# A nanobody against the strand surface of Hfq

Hfq is a bacterial RNA-binding protein, here from Bacillales, and the sequence used may represent a single domain. The site lay mainly on its β-strands, with adjoining loops and a short stretch of helix. All structures and outcomes described here were predicted, and none rests on a binding measurement.

Target sequence: MEKGKLQDTMLKALQKNKVPLTIFTTKGIQIRGIITAFDQYMVMVESDNKTQVLYKGAISTITPSKPVRLH

Starting nanobody (VHH): QWQLVESGGGLVQAGGSLRLSCTASGFTVSNYIMAWYRQTAGNEREWVAFIFTDGDTYYAKSVKGRFTISRDNAKNTVYLQMNSLKPEDTAVYYCATEDYDERSKEQRQYWGQGTPVTVSS

Modelled complex:
Amino acid sequence: MEKGKLQDTMLKALQKNKVPLTIFTTKGIQIRGIITAFDQYMVMVESDNKTQVLYKGAISTITPSKPVRLH
Amino acid sequence: QWQLVESGGGLVQAGGSLRLSCTASGFTVSNYIMAWYRQTAGNEREWVAFIFTDGDTYYAKSVKGRFTISRDNAKNTVYLQMNSLKPEDTAVYYCATEDYDERSKEQRQYWGQGTPVTVSS
């Protein structure tokens, strides 16, 4: 995940615009929600009844429900 | 071996305050996200607060403005200052952290044993 400035720019846009999204973890777990915070290593995700943190390295894919503009 | 030990729970009147402590061994608290969760009987554990490695803090809506998470790196300890306590804050409070193994790409949670808090009306 920490693969350069573009990834952080995408995470910021997803967080700022509260974009609904799906995260697939490296263990194949599907988490649906909104990114509410992140830092260099971690992403904070809010779902209907849960808040959790995921290490970026444990994330395989983030699929937004709609396109995200970076600029 | 990573361990987390909570303390400071007890019985308190509504409107009162408690400070919970979580002392870690086997790792340095400032290098990991530290968290407080709480659990009432028959329910899933509920997130209460995070403190991130850079010191930024986040709180559940039900406790924001009343609870403060902090850490003392010299004592390898994380605190939860609970003010203006309400009966609905009654729960077992757990300290937790998340580790990540780069080789296996696995994230793992570590939990303490919990410290019970009862807030009487």

On the target, M42, M44, V53, L54 and Y55 formed a largely hydrophobic surface, bordered by loop residues D39 and Y41 and helical residues G57 and A58. Numbering is sequential along each chain and follows no antibody scheme. Each round altered the parent sequence, the best design up to that point, and was judged against it.

## CDR2 and CDR3 around target V53

Round 1 made the change E98->F in CDR3, where the glutamate lay against target V53 and formed a backbone hydrogen bond with target Y55. Predicted affinity fell. The variant could not be placed reliably, although a rigid ring may have fitted this setting less easily than a flexible side chain.

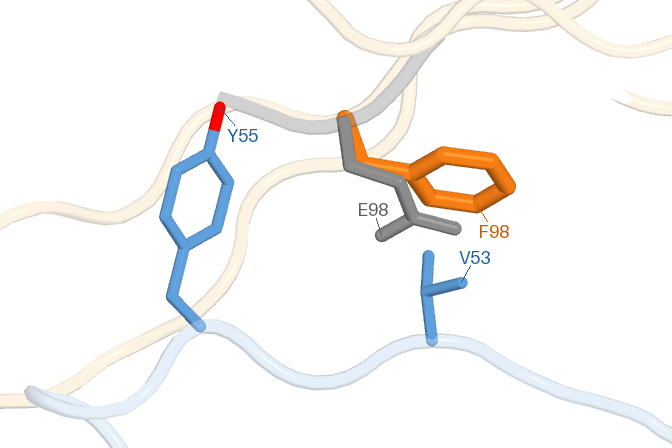
E98->F overlaid on the parent pose, with the old side chain gray, the new one orange, and target V53 and Y55 blue. These views use one predicted model apiece and draw its polar contacts as dashes; the text follows the consensus of the predictions, so the two can differ.

In round 2, F52->D replaced a CDR2 ring that rested on target D39, M44 and V53. Predicted affinity decreased sharply, and no dependable pose emerged. Aspartate probably gave up hydrophobic contact while bringing a negative charge close to target D39.

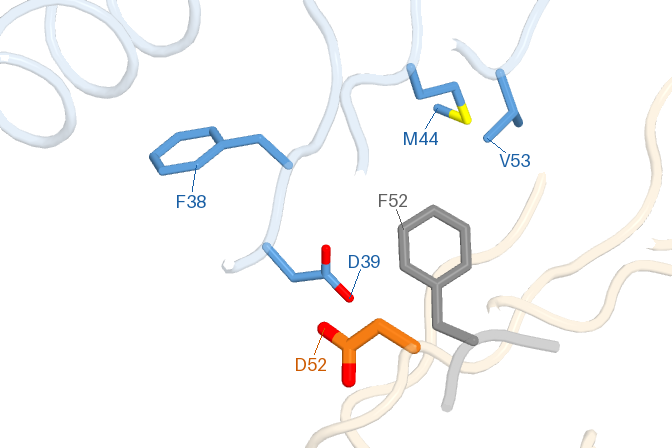
F52->D with target F38, D39, M44 and V53.

Round 3 tested E98->Q, again at the position touching target V53 and Y55. The variant ranked worse, with its placement uncertain. Because glutamine has nearly the shape of glutamate, the charge may have helped in this parent, though no contact showed how.

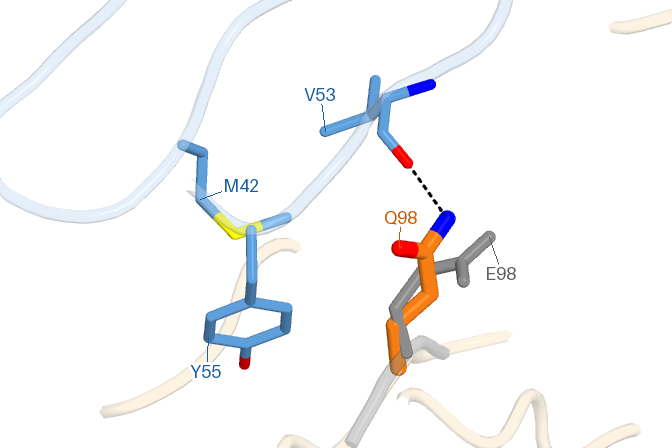
E98->Q with target M42, V53 and Y55.

F50->S, in round 4, removed a CDR2 ring that covered target M44, Q52 and V53. The result was a much poorer predicted binder. Its contacts were unresolved, but a small polar serine would probably leave the methionine and valine poorly covered.

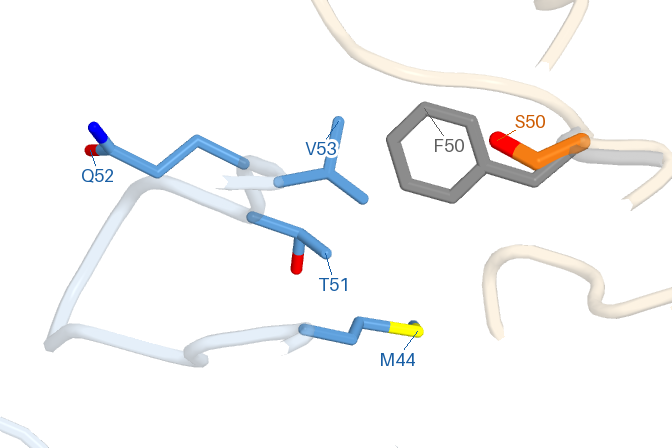
F50->S on the parent pose, with target M44, T51, Q52 and V53.

## CDR3 along target Y55 and the helix

Round 5 combined F52->V + Y100->S. Binder F52 had contacted target D39, M44 and V53, while binder Y100 lay against target Y55, G57 and A58 and hydrogen-bonded to the G57 backbone. Predicted affinity fell steeply, and the model settled on no pose. Losing two aromatic rings probably removed considerable packing, but their contributions could not be separated.

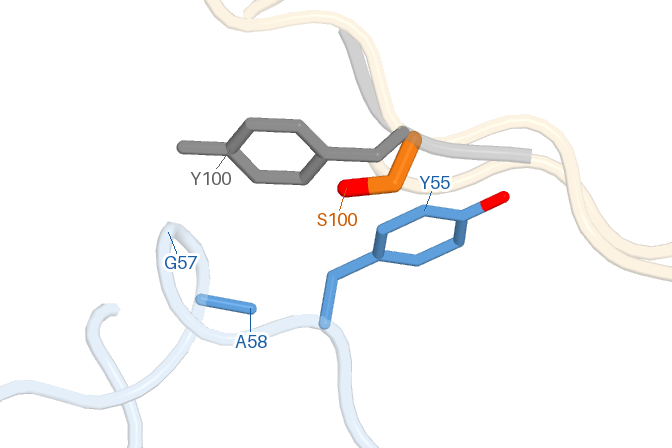
Y100->S on the parent pose, with target Y55, G57 and A58.

Round 6 changed only that tyrosine beside target Y55, G57 and A58, with Y100->L. This ranked far worse and yielded no trustworthy complex. Hydrophobicity alone seemed insufficient, since leucine offers neither a flat ring nor a hydroxyl for the target backbone.

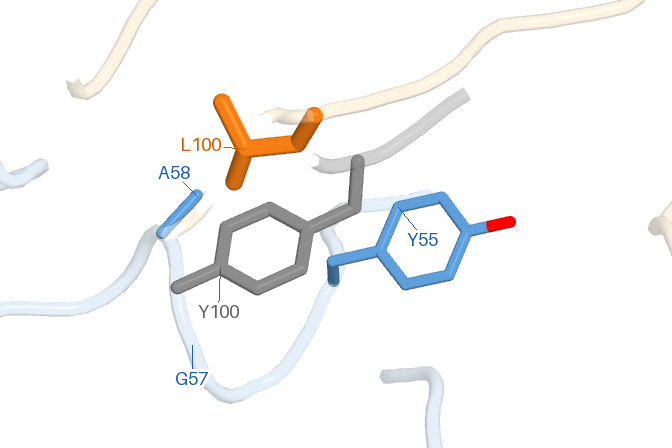
Y100->L on the parent pose, with target Y55, G57 and A58.

In round 7, I33->L + Q107->F altered a CDR1 residue touching target M42 and V53, and a CDR3 glutamine that lay along target L54 and Y55 and hydrogen-bonded to the backbone of V53 and Y55. The variant was far less likely to bind, by the model, and its orientation was unclear. Phenylalanine cannot make those hydrogen bonds, a plausible cause that the paired changes did not isolate.

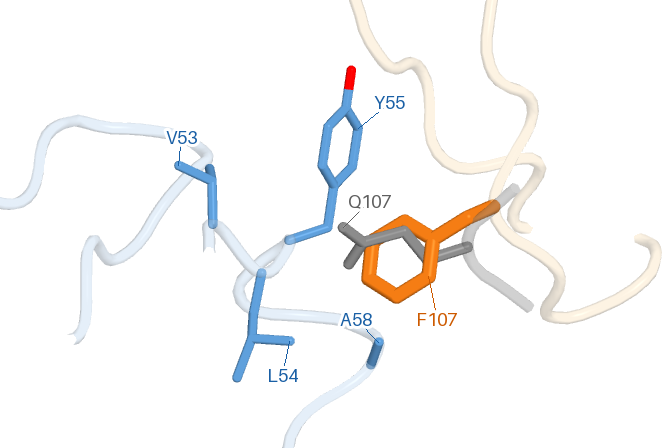
Q107->F with target V53, L54, Y55 and A58.

Round 8 made D99->A, at a CDR3 residue that only grazed target Y55. Predicted affinity decreased greatly, with no reliable pose. So slight a contact did not explain the loss; the aspartate may have supported the loop's shape.

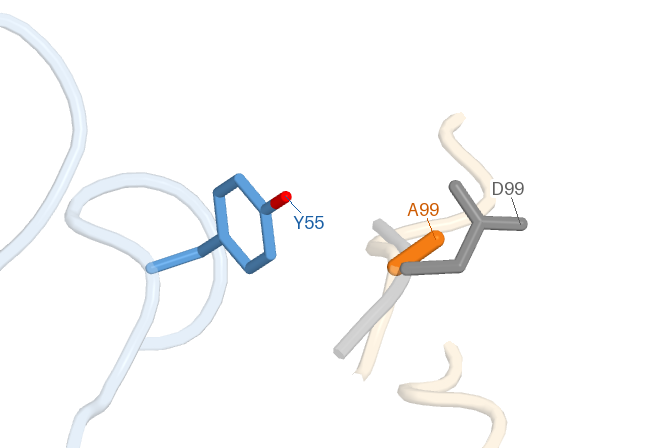
D99->A on the parent pose, with target Y55.

## CDR1 and CDR2 near target D39 and M42

Round 9 introduced T53->R in CDR2, where the threonine made marginal contact with target D39. Predicted affinity rose greatly, and the variant became the parent sequence. The arginine lay against target Y41, probably reaching a ring too distant for threonine. Its positive charge may also have eased repulsion between binder D54 and target D39, although no salt bridge appeared.

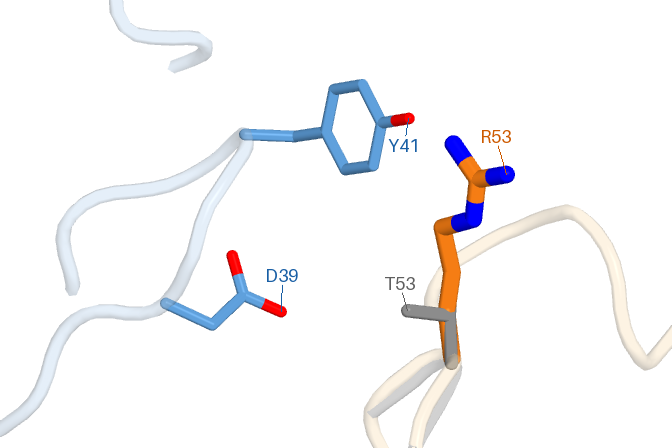
T53->R with target D39 and Y41.

In round 10, I33->L was tested alone at the contact with target M42 and V53. Predicted affinity was essentially unchanged, and the parent sequence was retained. Leucine kept both contacts, while binder F50 lost touch with target Q52 and binder F52 with target V53. This tolerance suggested that Q107->F had been the costlier change in round 7, albeit in a different parent.

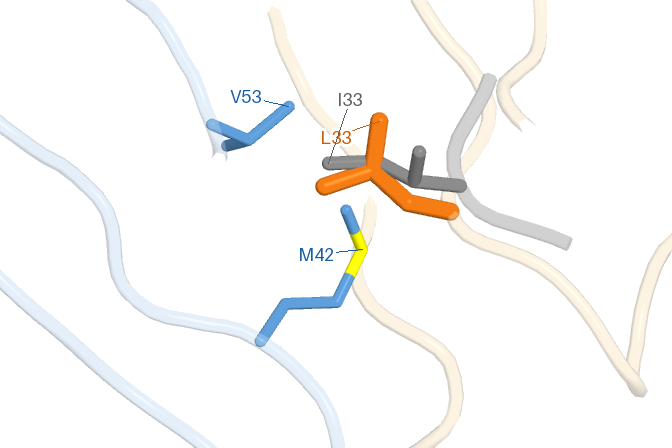
I33->L with target M42 and V53.

Round 11 applied F52->R to the ring over target D39, M44 and V53. The variant ranked far worse and could not be positioned with confidence. Any attraction to target D39 was apparently outweighed by the cost of placing a long, charged side chain on a hydrophobic patch.

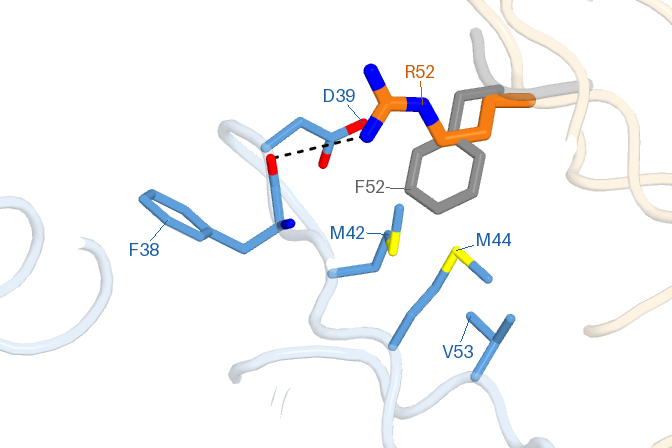
F52->R with target F38, D39, M42, M44 and V53.

## The target backbone from V53 to Y55

Round 12 paired E98->F + Q107->F. Both original residues had contacted target V53 and Y55, the glutamine through hydrogen bonds to their backbone. Predicted affinity fell sharply, leaving no credible pose. Loss of the glutamine's bonds was again a possible cause, as was crowding by two new rings.

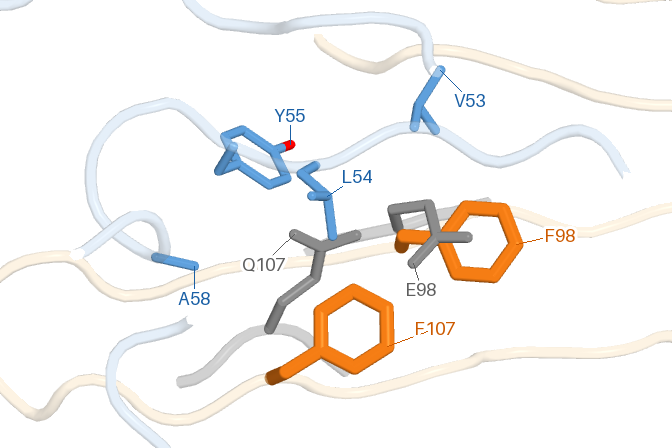
E98->F + Q107->F on the parent pose, with target V53, L54, Y55 and A58.

Q107->H, in round 13, changed only the glutamine that ran along target V53, L54 and Y55. It gave a much poorer predicted binder, whose contacts remained undefined. Histidine can form hydrogen bonds, but its ring probably could not reproduce the reach and geometry with which an amide pairs with a backbone.

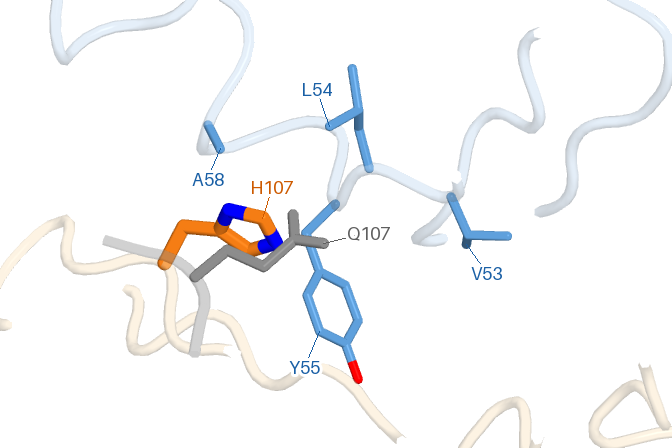
Q107->H with target V53, L54, Y55 and A58.

Round 14 made R53->Q + Q107->R, replacing the binder's contact with target Y41 and its partner for the backbone of target V53 and Y55. Predicted affinity decreased steeply, and no arrangement was well supported. Either change could have contributed, since glutamine might fall short of the tyrosine and an arginine side chain cannot accept a hydrogen bond.

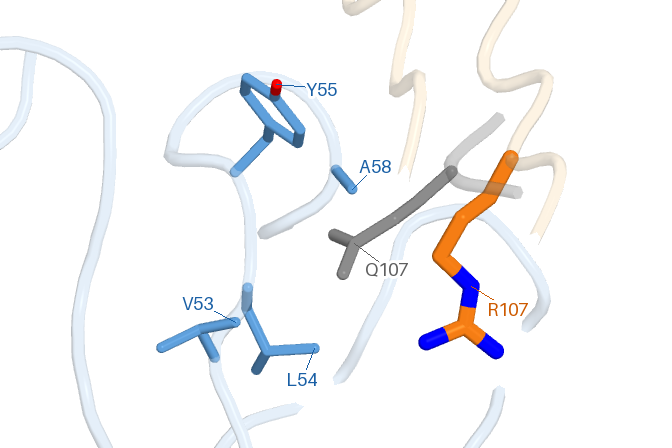
Q107->R on the parent pose, with target V53, L54, Y55 and A58.

## The central contacts and their periphery

Round 15 combined D56->N + E98->F. Binder D56 in CDR2 had no consistent target contact, whereas binder E98 touched target V53 and made a backbone hydrogen bond with target Y55. Predicted affinity increased, and both changes entered the parent sequence. Binder N56 still had no steady partner, and F98 kept the glutamate's contacts, so the contacts did not explain the gain. Phenylalanine may suit the valine, and less negative charge may help near target D39. However, E98->F alone had ranked worse before T53->R was present, so neither change could be credited individually.

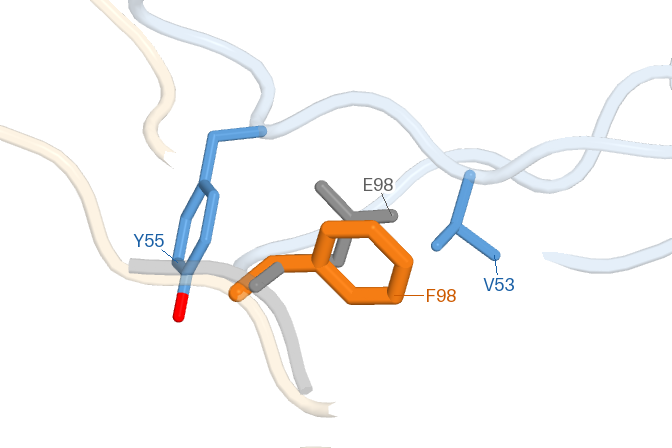
E98->F with target V53 and Y55.

In round 16, F98->L + Y100->A shortened the side chain on target V53 and the one spanning target Y55, G57 and A58. By the model, this variant was far less likely to bind, and it had no convincing pose. Removing the tyrosine was a likely cause, given round 6, although the leucine may have contributed.

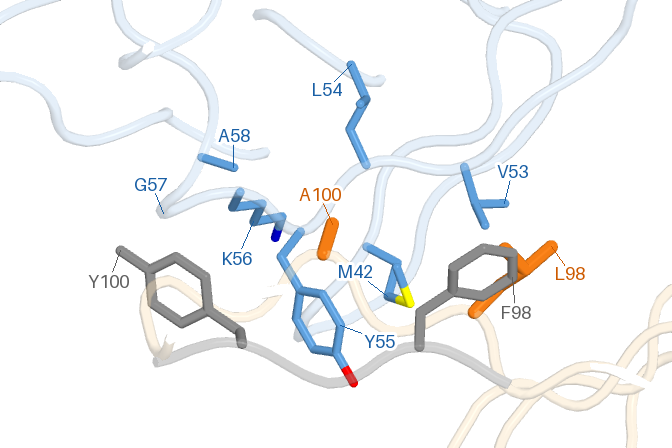
F98->L + Y100->A on the parent pose, with target residues including V53, Y55, G57 and A58.

Round 17 tested Y32->I + Y100->G. Binder Y32 in CDR1 had brushed target Y55, while binder Y100 engaged that residue and the helix. The variant ranked far worse. The isoleucine made no steady contact, and the glycine only skimmed target M42 and Y55. Binder I33 and F52 both lost target V53. Binder F52 gained target A37 and F38, binder E102 hydrogen-bonded to target Y55, and binder D54 no longer lay near target D39. These adjustments apparently could not replace the lost contacts with the helix and valine.

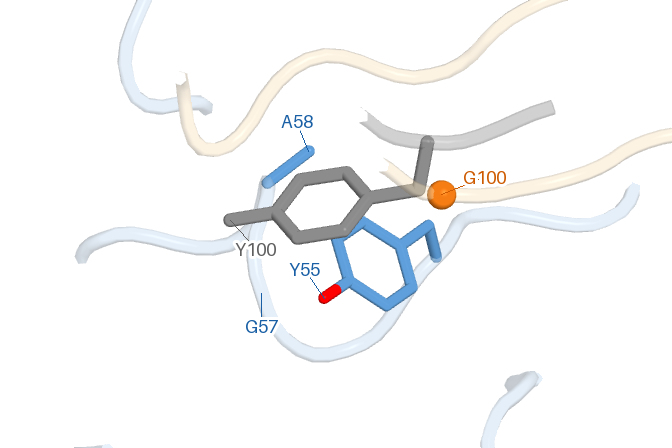
Y100->G with target Y55, G57 and A58.

Round 18 made F52->T + D99->S, changing the ring on target D39, M44 and V53 and the aspartate at the edge of target Y55. Predicted affinity held about level, and neither change was kept. The threonine hydrogen-bonded to target D39 and touched M42, while the serine still grazed target Y55. Binder I33 gained packing and a backbone hydrogen bond with target Y55, binder D54 met target Y41, and framework residue W47 lost target M44. The new contacts may have offset the missing ring, and serine may have preserved a polar role that alanine could not.

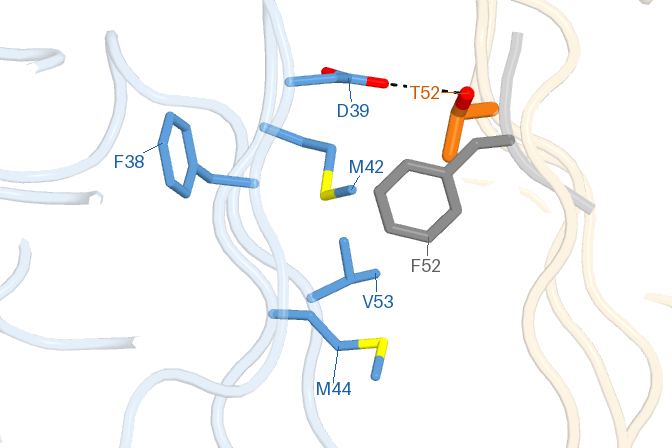
F52->T with target F38, D39, M42, M44 and V53.

## The interface as a whole

The best design came from round 15 and carried T53->R + D56->N + E98->F. It ranked far better than the start, and its interface was predicted with moderate confidence. It also showed a salt bridge between binder E106 and target K27 that could not be traced to any one change.

Final sequence: QWQLVESGGGLVQAGGSLRLSCTASGFTVSNYIMAWYRQTAGNEREWVAFIFRDGNTYYAKSVKGRFTISRDNAKNTVYLQMNSLKPEDTAVYYCATFDYDERSKEQRQYWGQGTPVTVSS

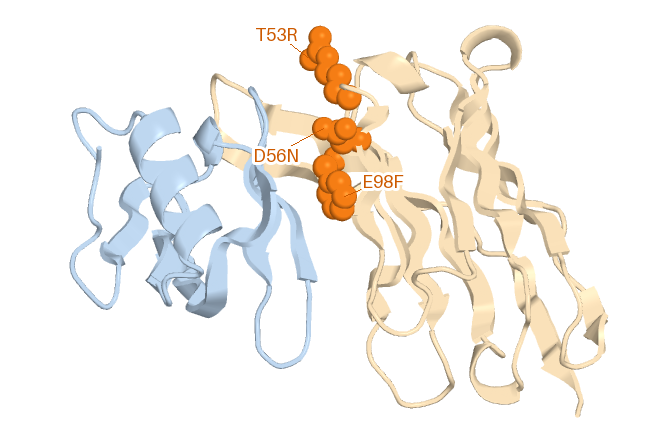
The final complex, with the target pale blue, the binder pale orange, and side chains that differ from the start as orange spheres.

The predictions favored a binder that covered target M42, M44 and V53 with hydrophobic side chains, notably phenylalanine at 50 and isoleucine or leucine at 33. Binder W47 and Y58 also lay on target M44 but were never varied. At the margins, the preferred binder residues were arginine at 53 against target Y41, tyrosine at 100 against the helix, and glutamine at 107 along the target backbone.

Other preferences depended on context. Binder position 52 took phenylalanine, or threonine alongside D99->S, and phenylalanine at 98 was favored only together with binder R53 and N56. The predictions argued against a charge of either sign at 52, serine at 50 and alanine at 99. They also argued against replacing binder Y100 or Q107, since every variant lacking either ranked far worse.